A nanobody against a Stenotrophomonas SecDF P1 head subdomain-containing protein

The surface covered by the starting nanobody was a polar loop and the neighbouring strands of a SecDF P1 head subdomain-containing protein from Stenotrophomonas, where prolines and a leucine formed a small hydrophobic patch. Nothing was tested at the bench: all structures and effects on binding were computed.

Target sequence: MRGYLLVVMMLTCAALAGCAETRQAVGLSAEPAGAPPLAQARILMREVDETGNPHSTPLKNRDGTPLLLKEPPLVTTADVALVALVMDATGKPMLQVQMTDAAAPRLLAATQARIGRRVAFSVGDRVLTVATIRGPFGASMQVAGLEDAGDAQRMYTEITGKAL

Starting nanobody: QWQLVESGGGLVQAGGSLRLSCTASGRSLSTYNVGWYRQTAGNEREWVAYIFVSGRAFYADSVKGRFTISRDNAKNTVYLQMNSLKPEDTAVYYCAAFNAGPPVHGDDEIYDSWGQGTPVTVSS

Predicted starting complex, target first:
């Protein structure tokens, strides 16, 4: 039996900007909210090159083996509006990544054209996850690959400059 | 069904060289990416080197500069040339082939085939 890294990167959420009508914006309660990434975070999502074309950029996968990534990226830091930590149903941490309004339609079209292909999400030189596109997405995604709560906190701080 | 057979291991003094072979039967390796791995008793298998169908090759930091992976599609074989061997290179070496797909380790990998491995012992 063949297995792939079983990471789900597909989820569509209402944009936080579209939910700003809540009384949270006026200080009714403090909830964890997303924060914009620092430009230096180097957030990238790229299609995986399965064959080793000479122009593909190498990174180490999580297991130390080579992962080759196609350029140009599908997502860069400039395309990301907000990053937050969330938990899946089992309590494992994930990044929730919301796209800018400008980037979301482009990403939707790009992912629709690439159903069945793999993408990698990375911050700096660290690959967080590699996943198969199972359906199109554009407005947001949830990114697994964080080891535990401490790892999640360090990654969030690296991306946003903020402590949780 | 198909098989990968590793060969070329043995006992060698530190500083010596060995060439390992990974030969396939039943299918052509020409459309497969191939990795070499090694394992010591009580430990998980460790990735050593990887070669894509294109011929691009990659190495673990611990062997970079000393090991060279290459492929000879006419002989349906992938080689691992191991130079400047150290006692910490002592392990059973395995090859695995992947249909031009991702590196598949951790929770993702299914190797189409593993052989019995070829033991390498490097004496100090």
């Amino acid at each position: 039996m063949r297995g792939y890294l079983l990471v789900v990167m597909m989820l569509t959420c209402a944009a936080l900007a579209g939910c700003a009508e809540t009384r949270q914006a006026v200080g009714l309660s403090a909830e964890p909210a997303g924060a914009p990434p620092l430009a230096q975070a180097r957030i990238l999502m790229r299609e995986v090159d399965e064959t080793g074309n000479p122009h593909s950029t190498p990174l180490k996968n999580r297991d130390g083996t080579p992962l080759l990534l196609k350029e140009p990226p599908l997502v860069t830091t400039a395309d990301v509006a907000l990053v937050a930590l969330v938990m899946d149903a089992t309590g494992k941490p994930m990044l929730q990544v919301q796209m800018t309004d400008a980037a979301a339609p482009r990403l939707l079209a790009a992912t629709q054209a690439r159903i069945g292909r793999r993408v990698a999400f990375s911050v700096g030189d660290r690959v967080l996850t590699v996943a198969t596109i199972r359906g199109p997405f554009g407005a947001s995604m949830q990114v697994a690959g964080l080891e535990d709560a401490g790892d999640a906190q360090r990654m969030y701080t690296e991306i946003t400059g903020k402590a949780l | 069904q198909w098989q990968l057979v590793e060969s070329g291991g043995g006992l060698v003094q530190a500083g010596g060289s060995l060439r390992l072979s990974c030969t396939a039967s039943g299918r052509s390796l020409s459309t497969y990416n191939v990795g070499w791995y090694r394992q010591t008793a009580g430990n998980e298998r460790e990735w050593v080197a990887y070669i894509f169908v294109s011929g691009r090759a990659f190495y673990a930091d611990s062997v970079k500069g000393r090991f060279t992976i290459s492929r000879d599609n006419a002989k349906n074989t992938v080689y691992l040339q191991m130079n400047s061997l150290k006692p910490e290179d002592t392990a059973v070496y395995y090859c695995a082939a992947f249909n031009a797909g991702p590196p598949v380790h951790g929770d993702d990998e299914i190797y189409d085939s593993w052989g019995q491995g070829t033991p390498v012992t490097v004496s100090s």

Numbering is sequential along each chain and follows no antibody scheme. The binder's Trp47, Tyr50, Phe52 and Phe58 lay around target Pro66, while its Asn33, Ser54 and Arg56 hydrogen-bonded to the backbone of the target loop from Glu50 to Ser56. Binder Asp61 formed a salt bridge with target Lys60. Each round made replacements in the running best binder, and these were kept only if the prediction improved.

1. Phe58Arg/Ile110Asp changed a CDR2 ring resting on target Pro58, Pro66 and Leu68, and a CDR3 residue with no lasting contact. The modelled interaction got weaker. The variant could not be placed reliably, but a charged arginine probably suited that hydrophobic patch poorly.

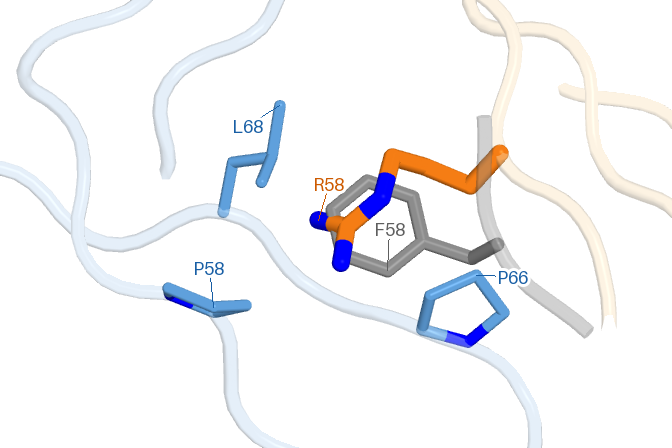
Phe58Arg beside target Pro58, Pro66 and Leu68, with the old side chain gray, the new one orange and target residues blue. Only one of the repeated predictions is pictured each time, with dashes for its possible hydrogen bonds; the description keeps to bonds found in a majority of the models.

2. Val104Tyr/Ile110Glu replaced two CDR3 residues, neither steadily touching the target. The modelled interaction became much stronger, making this the running best. In a shifted pose, Tyr104 lay against target Val127, Thr129 and Val130 and hydrogen-bonded to the backbone of target Val127 and Leu128. Binder Phe52, Gly101 and Pro102 also gained contacts, while Glu110 stayed free. The tyrosine's reach offered a plausible explanation, although it was not tested alone.

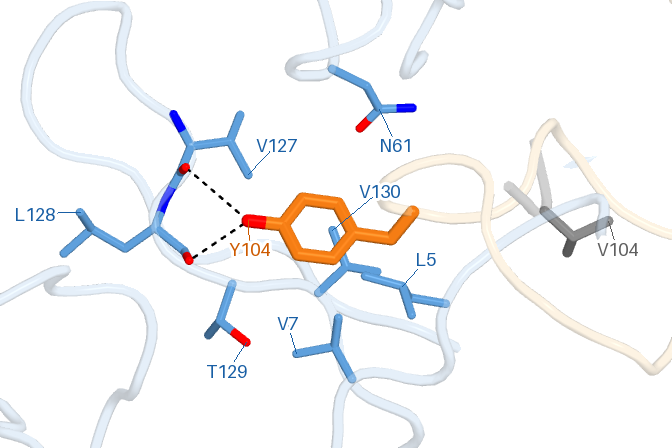
Val104Tyr near target Val127, Leu128, Thr129 and Val130, with the old binder laid onto the new pose.

3. Arg56Asn/Asp107Leu removed an arginine that bonded to the backbone of target Asn53 and Ser56 and leaned on target Pro54 and Leu68. The aspartate only grazed target Gly3 and Tyr4. The pair was expected to hurt badly. No dependable pose emerged; asparagine may have been too short to take over the arginine's bonds.

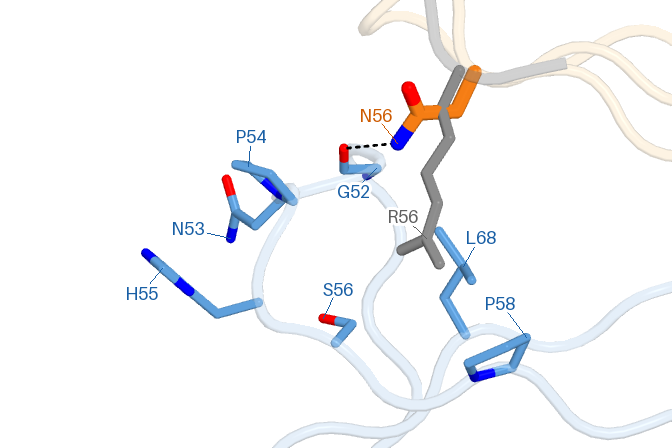
Arg56Asn with target Asn53, Pro54, Ser56 and Leu68.

4. Ser54Gly/Gly101Lys altered a serine bonded to the backbone of target Thr51 and Gly52, and a glycine whose backbone bonded to target Glu50. A weaker modelled interaction resulted. The pose moved, Gly54 kept only the main-chain bond to target Thr51, and Lys101 found no stable partner. The lost hydrogen bonds were a likely cost.

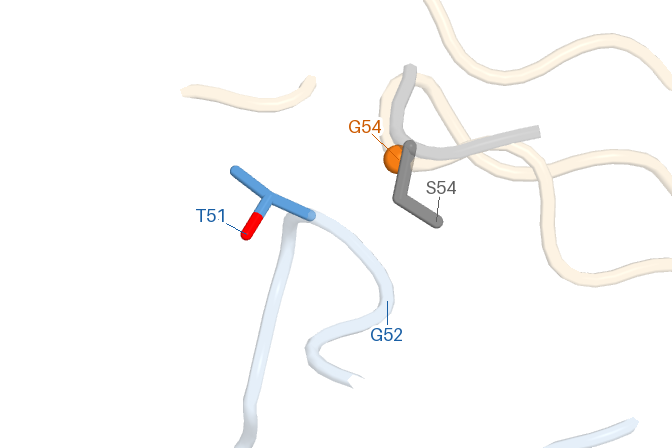
Ser54Gly beside target Thr51 and Gly52.

5. Phe98Lys/Asp108Ser involved CDR3 positions without persistent target contacts. It was expected to help greatly and became the running best. The binder shifted, bringing its Gly106 and Asp107 into hydrogen bonds with target Thr132 and its Val53 against target Thr51, while some contacts with target Glu50 and Thr65 lapsed. Ser108 had no steady partner, and Lys98 sat near the like-charged target Arg118. The new side chains' contacts did not explain the gain, which may have come from repositioning CDR3.

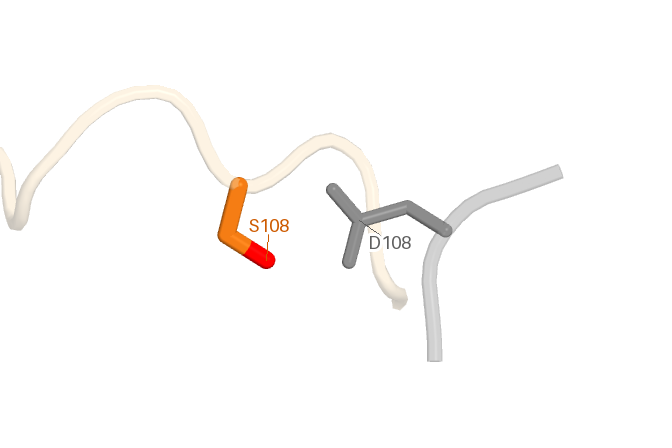
Asp108Ser, with the old binder laid onto the new pose and no target residue near enough to draw.

6. Val53Ser/Ala100His exchanged a valine lying against target Thr51 and an alanine just brushing target Glu50 and Thr51. The modelled interaction weakened sharply. His100 reached target Glu50, but Ser53 hardly met target Thr51, and the shifted pose drew binder Tyr50 and Phe52 off target Pro66. New hydrogen bonds from binder Gly101 apparently could not repay the lost packing.

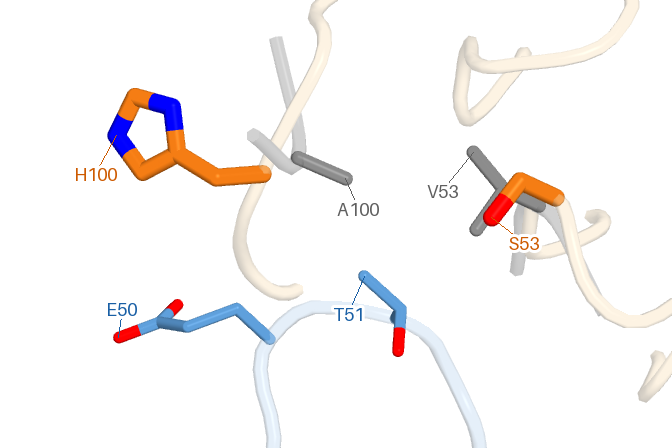
Val53Ser/Ala100His with target Glu50 and Thr51.

7. Phe52Tyr/Phe58Met changed two rings that shared target Pro66 and Leu68, with Phe52 also covering target Thr51 and Gly52, and Phe58 target Pro58. This was expected to hurt. Tyr52 traded target Pro66 for Glu50, and Met58 no longer reached target Pro58. A flexible methionine may have covered the patch less well than a flat ring, though the added hydroxyl could also have mattered.

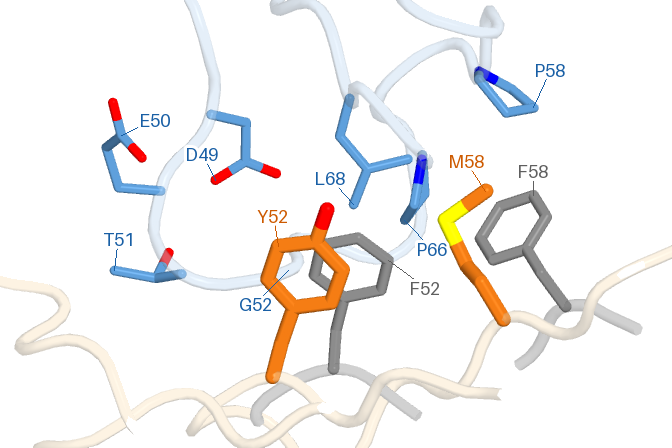
Phe52Tyr/Phe58Met among target Glu50, Thr51, Pro58, Pro66 and Leu68.

8. Phe52Pro/Ser54Arg replaced the ring spanning the target's loop and hydrophobic patch, along with the serine bonded to target Thr51 and Gly52. The modelled interaction was far weaker, and the binder's placement was uncertain. Proline could have distorted CDR2, and arginine was probably too bulky so close to the target backbone.

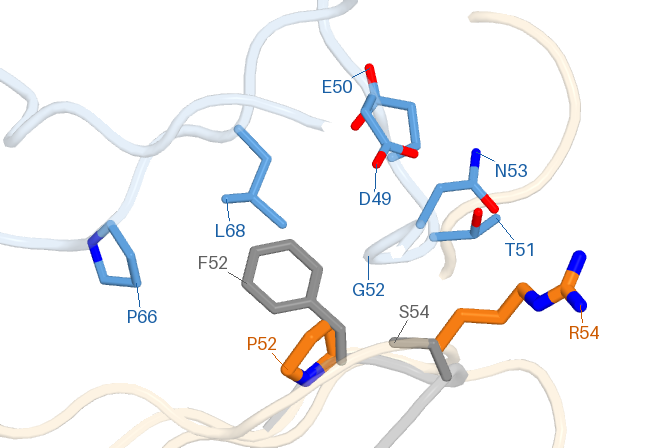
Phe52Pro/Ser54Arg laid onto the earlier design's pose, near target Thr51, Gly52, Pro66 and Leu68.

9. Gly106Leu/Asp107Gln changed the CDR3 residues hydrogen-bonded to target Thr132. The modelled interaction weakened. Leu106 merely skimmed target Arg134 and Gln107 held no regular contact, suggesting that glycine and a short polar side chain fitted this strand better.

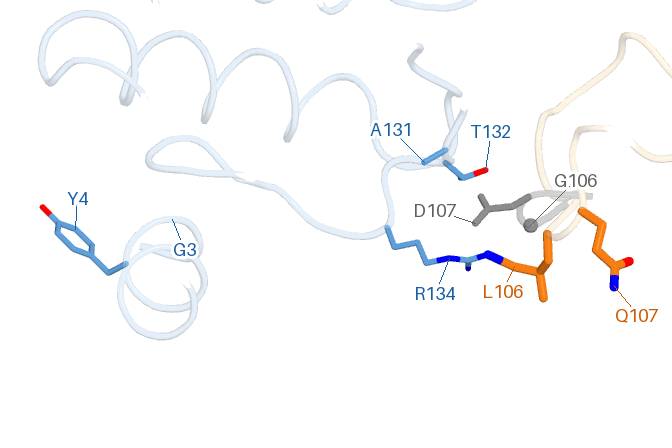
Gly106Leu/Asp107Gln with target Ala131, Thr132 and Arg134.

10. Tyr50Lys/Phe52Leu took away two aromatic rings that both touched target Pro66. The replacements were expected to hurt considerably. Leu52 retained target Thr51, Gly52 and Leu68 but lost Pro66, which Lys50 scarcely reached, and binder Phe58 slipped off target Pro58. Poorer coverage of the prolines was the likely cause.

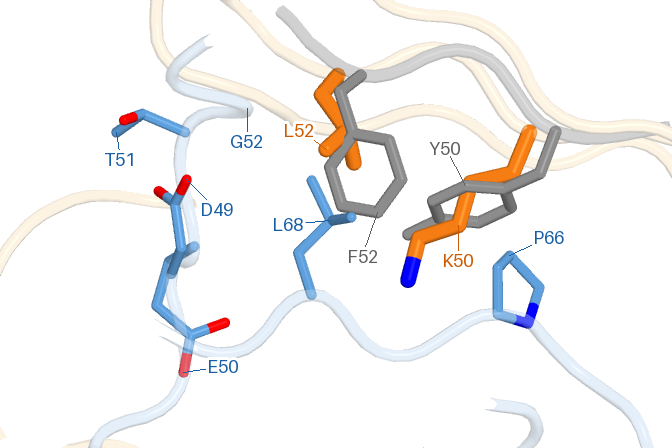
Tyr50Lys/Phe52Leu beside target Thr51, Gly52, Pro66 and Leu68.

11. Phe52Tyr/Ser54Asp again altered the ring and the serine that met target Thr51 and Gly52. The modelled interaction got much weaker, with no trustworthy pose. Since Tyr52 had accompanied a smaller loss in round 7, the aspartate may have added a penalty, perhaps by facing backbone carbonyls with a negative charge.

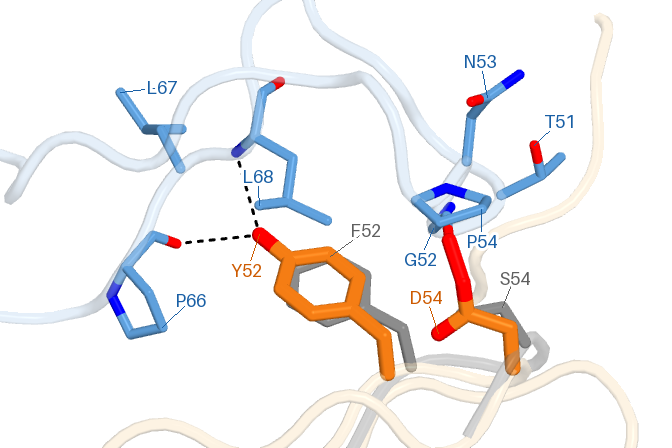
Phe52Tyr/Ser54Asp near target Thr51, Gly52, Asn53 and Pro66.

12. Arg56Val/Tyr104His replaced the arginine bonded to target Asn53 and Ser56, and a tyrosine that had lacked steady contacts since the shift in round 5. The result was a far weaker modelled interaction. Val56 touched only target Pro54, while His104 made glancing contacts around target Asn61 and Arg118. The pose moved, taking binder Tyr50 and Phe52 off target Pro66. Valine's inability to make side-chain hydrogen bonds probably contributed.

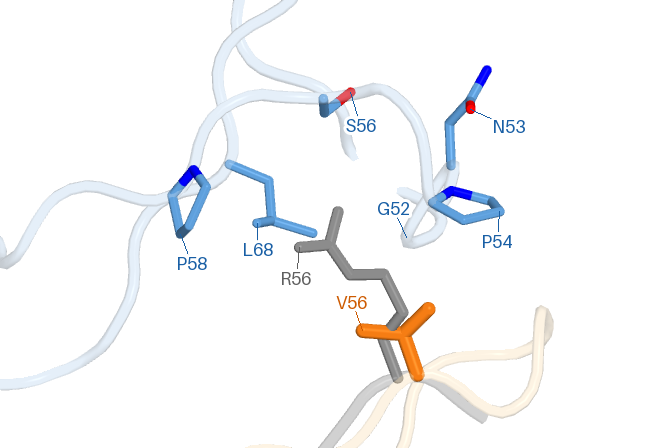
Arg56Val with target Asn53, Pro54, Ser56 and Leu68.

13. Tyr50Phe/Gly101Tyr removed the hydroxyl from a ring on target Pro66 and enlarged a glycine that by then had no stable contact. The modelled interaction got stronger, and this became the running best. Phe50 stayed on target Pro66, Tyr101 met target Thr51, and binder Tyr104 settled against target Gly116 and Thr132. Binder Phe52 exchanged target Pro66 for Glu50. Added aromatic packing may have been responsible, but neither replacement was tested separately.

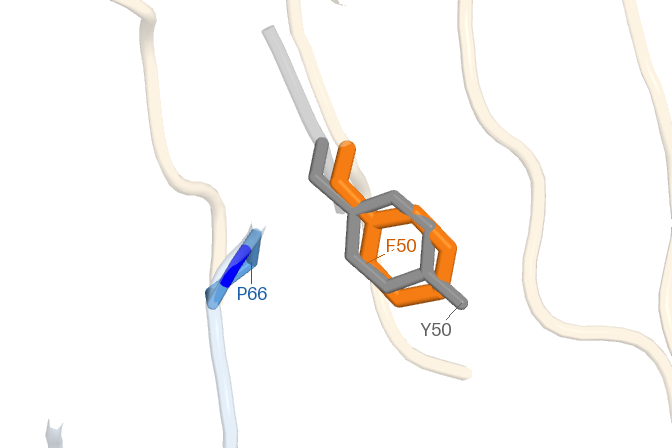
Tyr50Phe beside target Pro66.

14. Val53Ala/Asp107Ser shortened the valine on target Thr51 and an aspartate that bonded to target Thr132 and now formed a salt bridge with target Arg134. The change was expected to hurt. Ala53 barely reached target Thr51, Ser107 had no lasting partner, and binder His105 lost contacts with target Glu50 and Gly116. Both lost packing and lost charge pairing could have mattered.

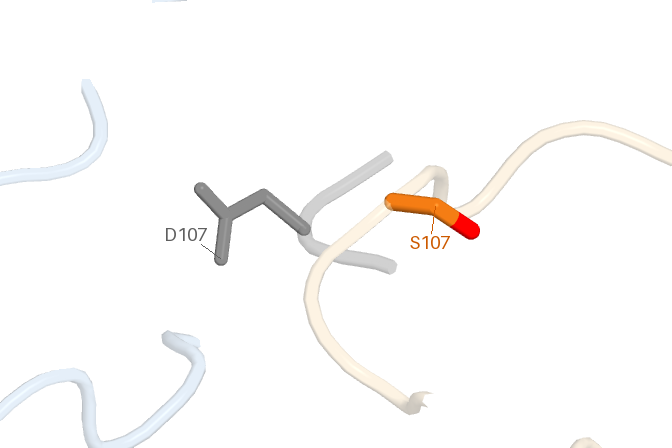
Asp107Ser, with the old binder laid onto the new pose and no target residue within drawing range.

15. Phe52Gln/Arg56Ile replaced the ring over target Glu50, Thr51, Gly52 and Leu68, and the arginine holding the backbone of target Asn53 and Ser56. The modelled interaction weakened greatly. The complex could not be predicted with confidence; presumably glutamine was a poor substitute for the ring, and isoleucine for a hydrogen-bond donor.

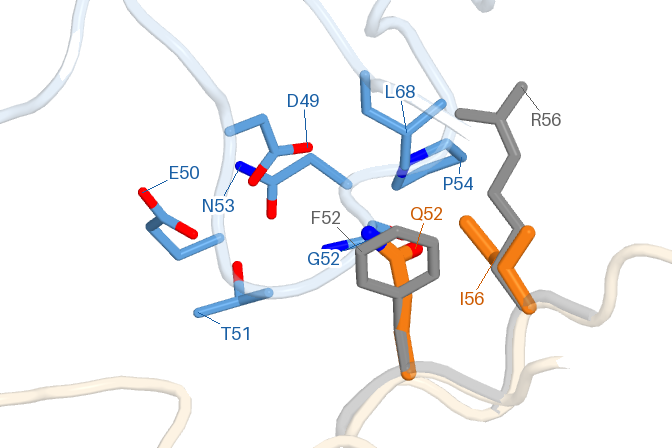
Phe52Gln/Arg56Ile laid onto the earlier design's pose, near target Glu50, Thr51, Gly52, Asn53 and Leu68.

The best design overall came from round 13 and carried Tyr50Phe/Phe98Lys/Gly101Tyr/Val104Tyr/Asp108Ser/Ile110Glu. Its modelled interaction was far stronger than that of the start, and its interface was confidently predicted.

Final nanobody: QWQLVESGGGLVQAGGSLRLSCTASGRSLSTYNVGWYRQTAGNEREWVAFIFVSGRAFYADSVKGRFTISRDNAKNTVYLQMNSLKPEDTAVYYCAAKNAYPPYHGDSEEYDSWGQGTPVTVSS

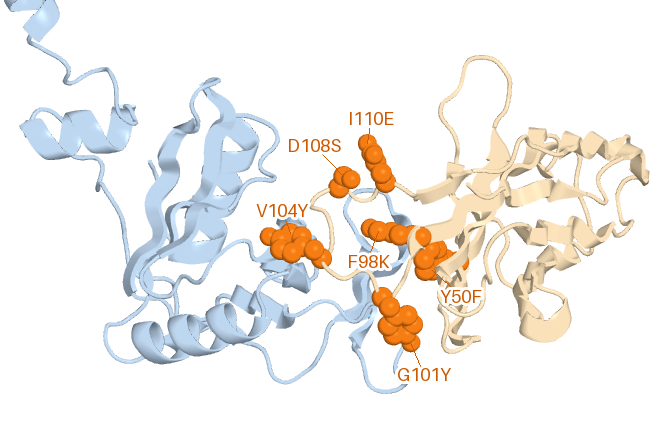
The whole final complex, with the target pale blue, the binder pale orange and side chains that differ from the start as orange spheres.

Against this target, the predictions favored aromatic cover for the hydrophobic patch and hydrogen bonds to exposed backbone. Binder Trp47, Phe50, Phe52 and Phe58 together covered target Pro58, Pro66 and Leu68. The target's loop was best served by a small hydroxyl at binder position 54 and a long arginine at 56, with binder Val53 and Tyr101 against target Thr51.

In CDR3, the favored arrangement set Tyr104, His105, Gly106 and Asp107 around target Thr132. Acidic binder residues Asp61, Asp107 and Glu109 paired with target Lys60, Arg134 and Arg118, respectively. Positions without steady contacts were worth varying, since both large predicted gains began there.

The predictions disfavored variants that put charge on the hydrophobic patch, shortened binder Val53 or Arg56, or replaced binder Phe52, Ser54 or Asp107. Because replacements always came in pairs, each preference at a single position remained an inference.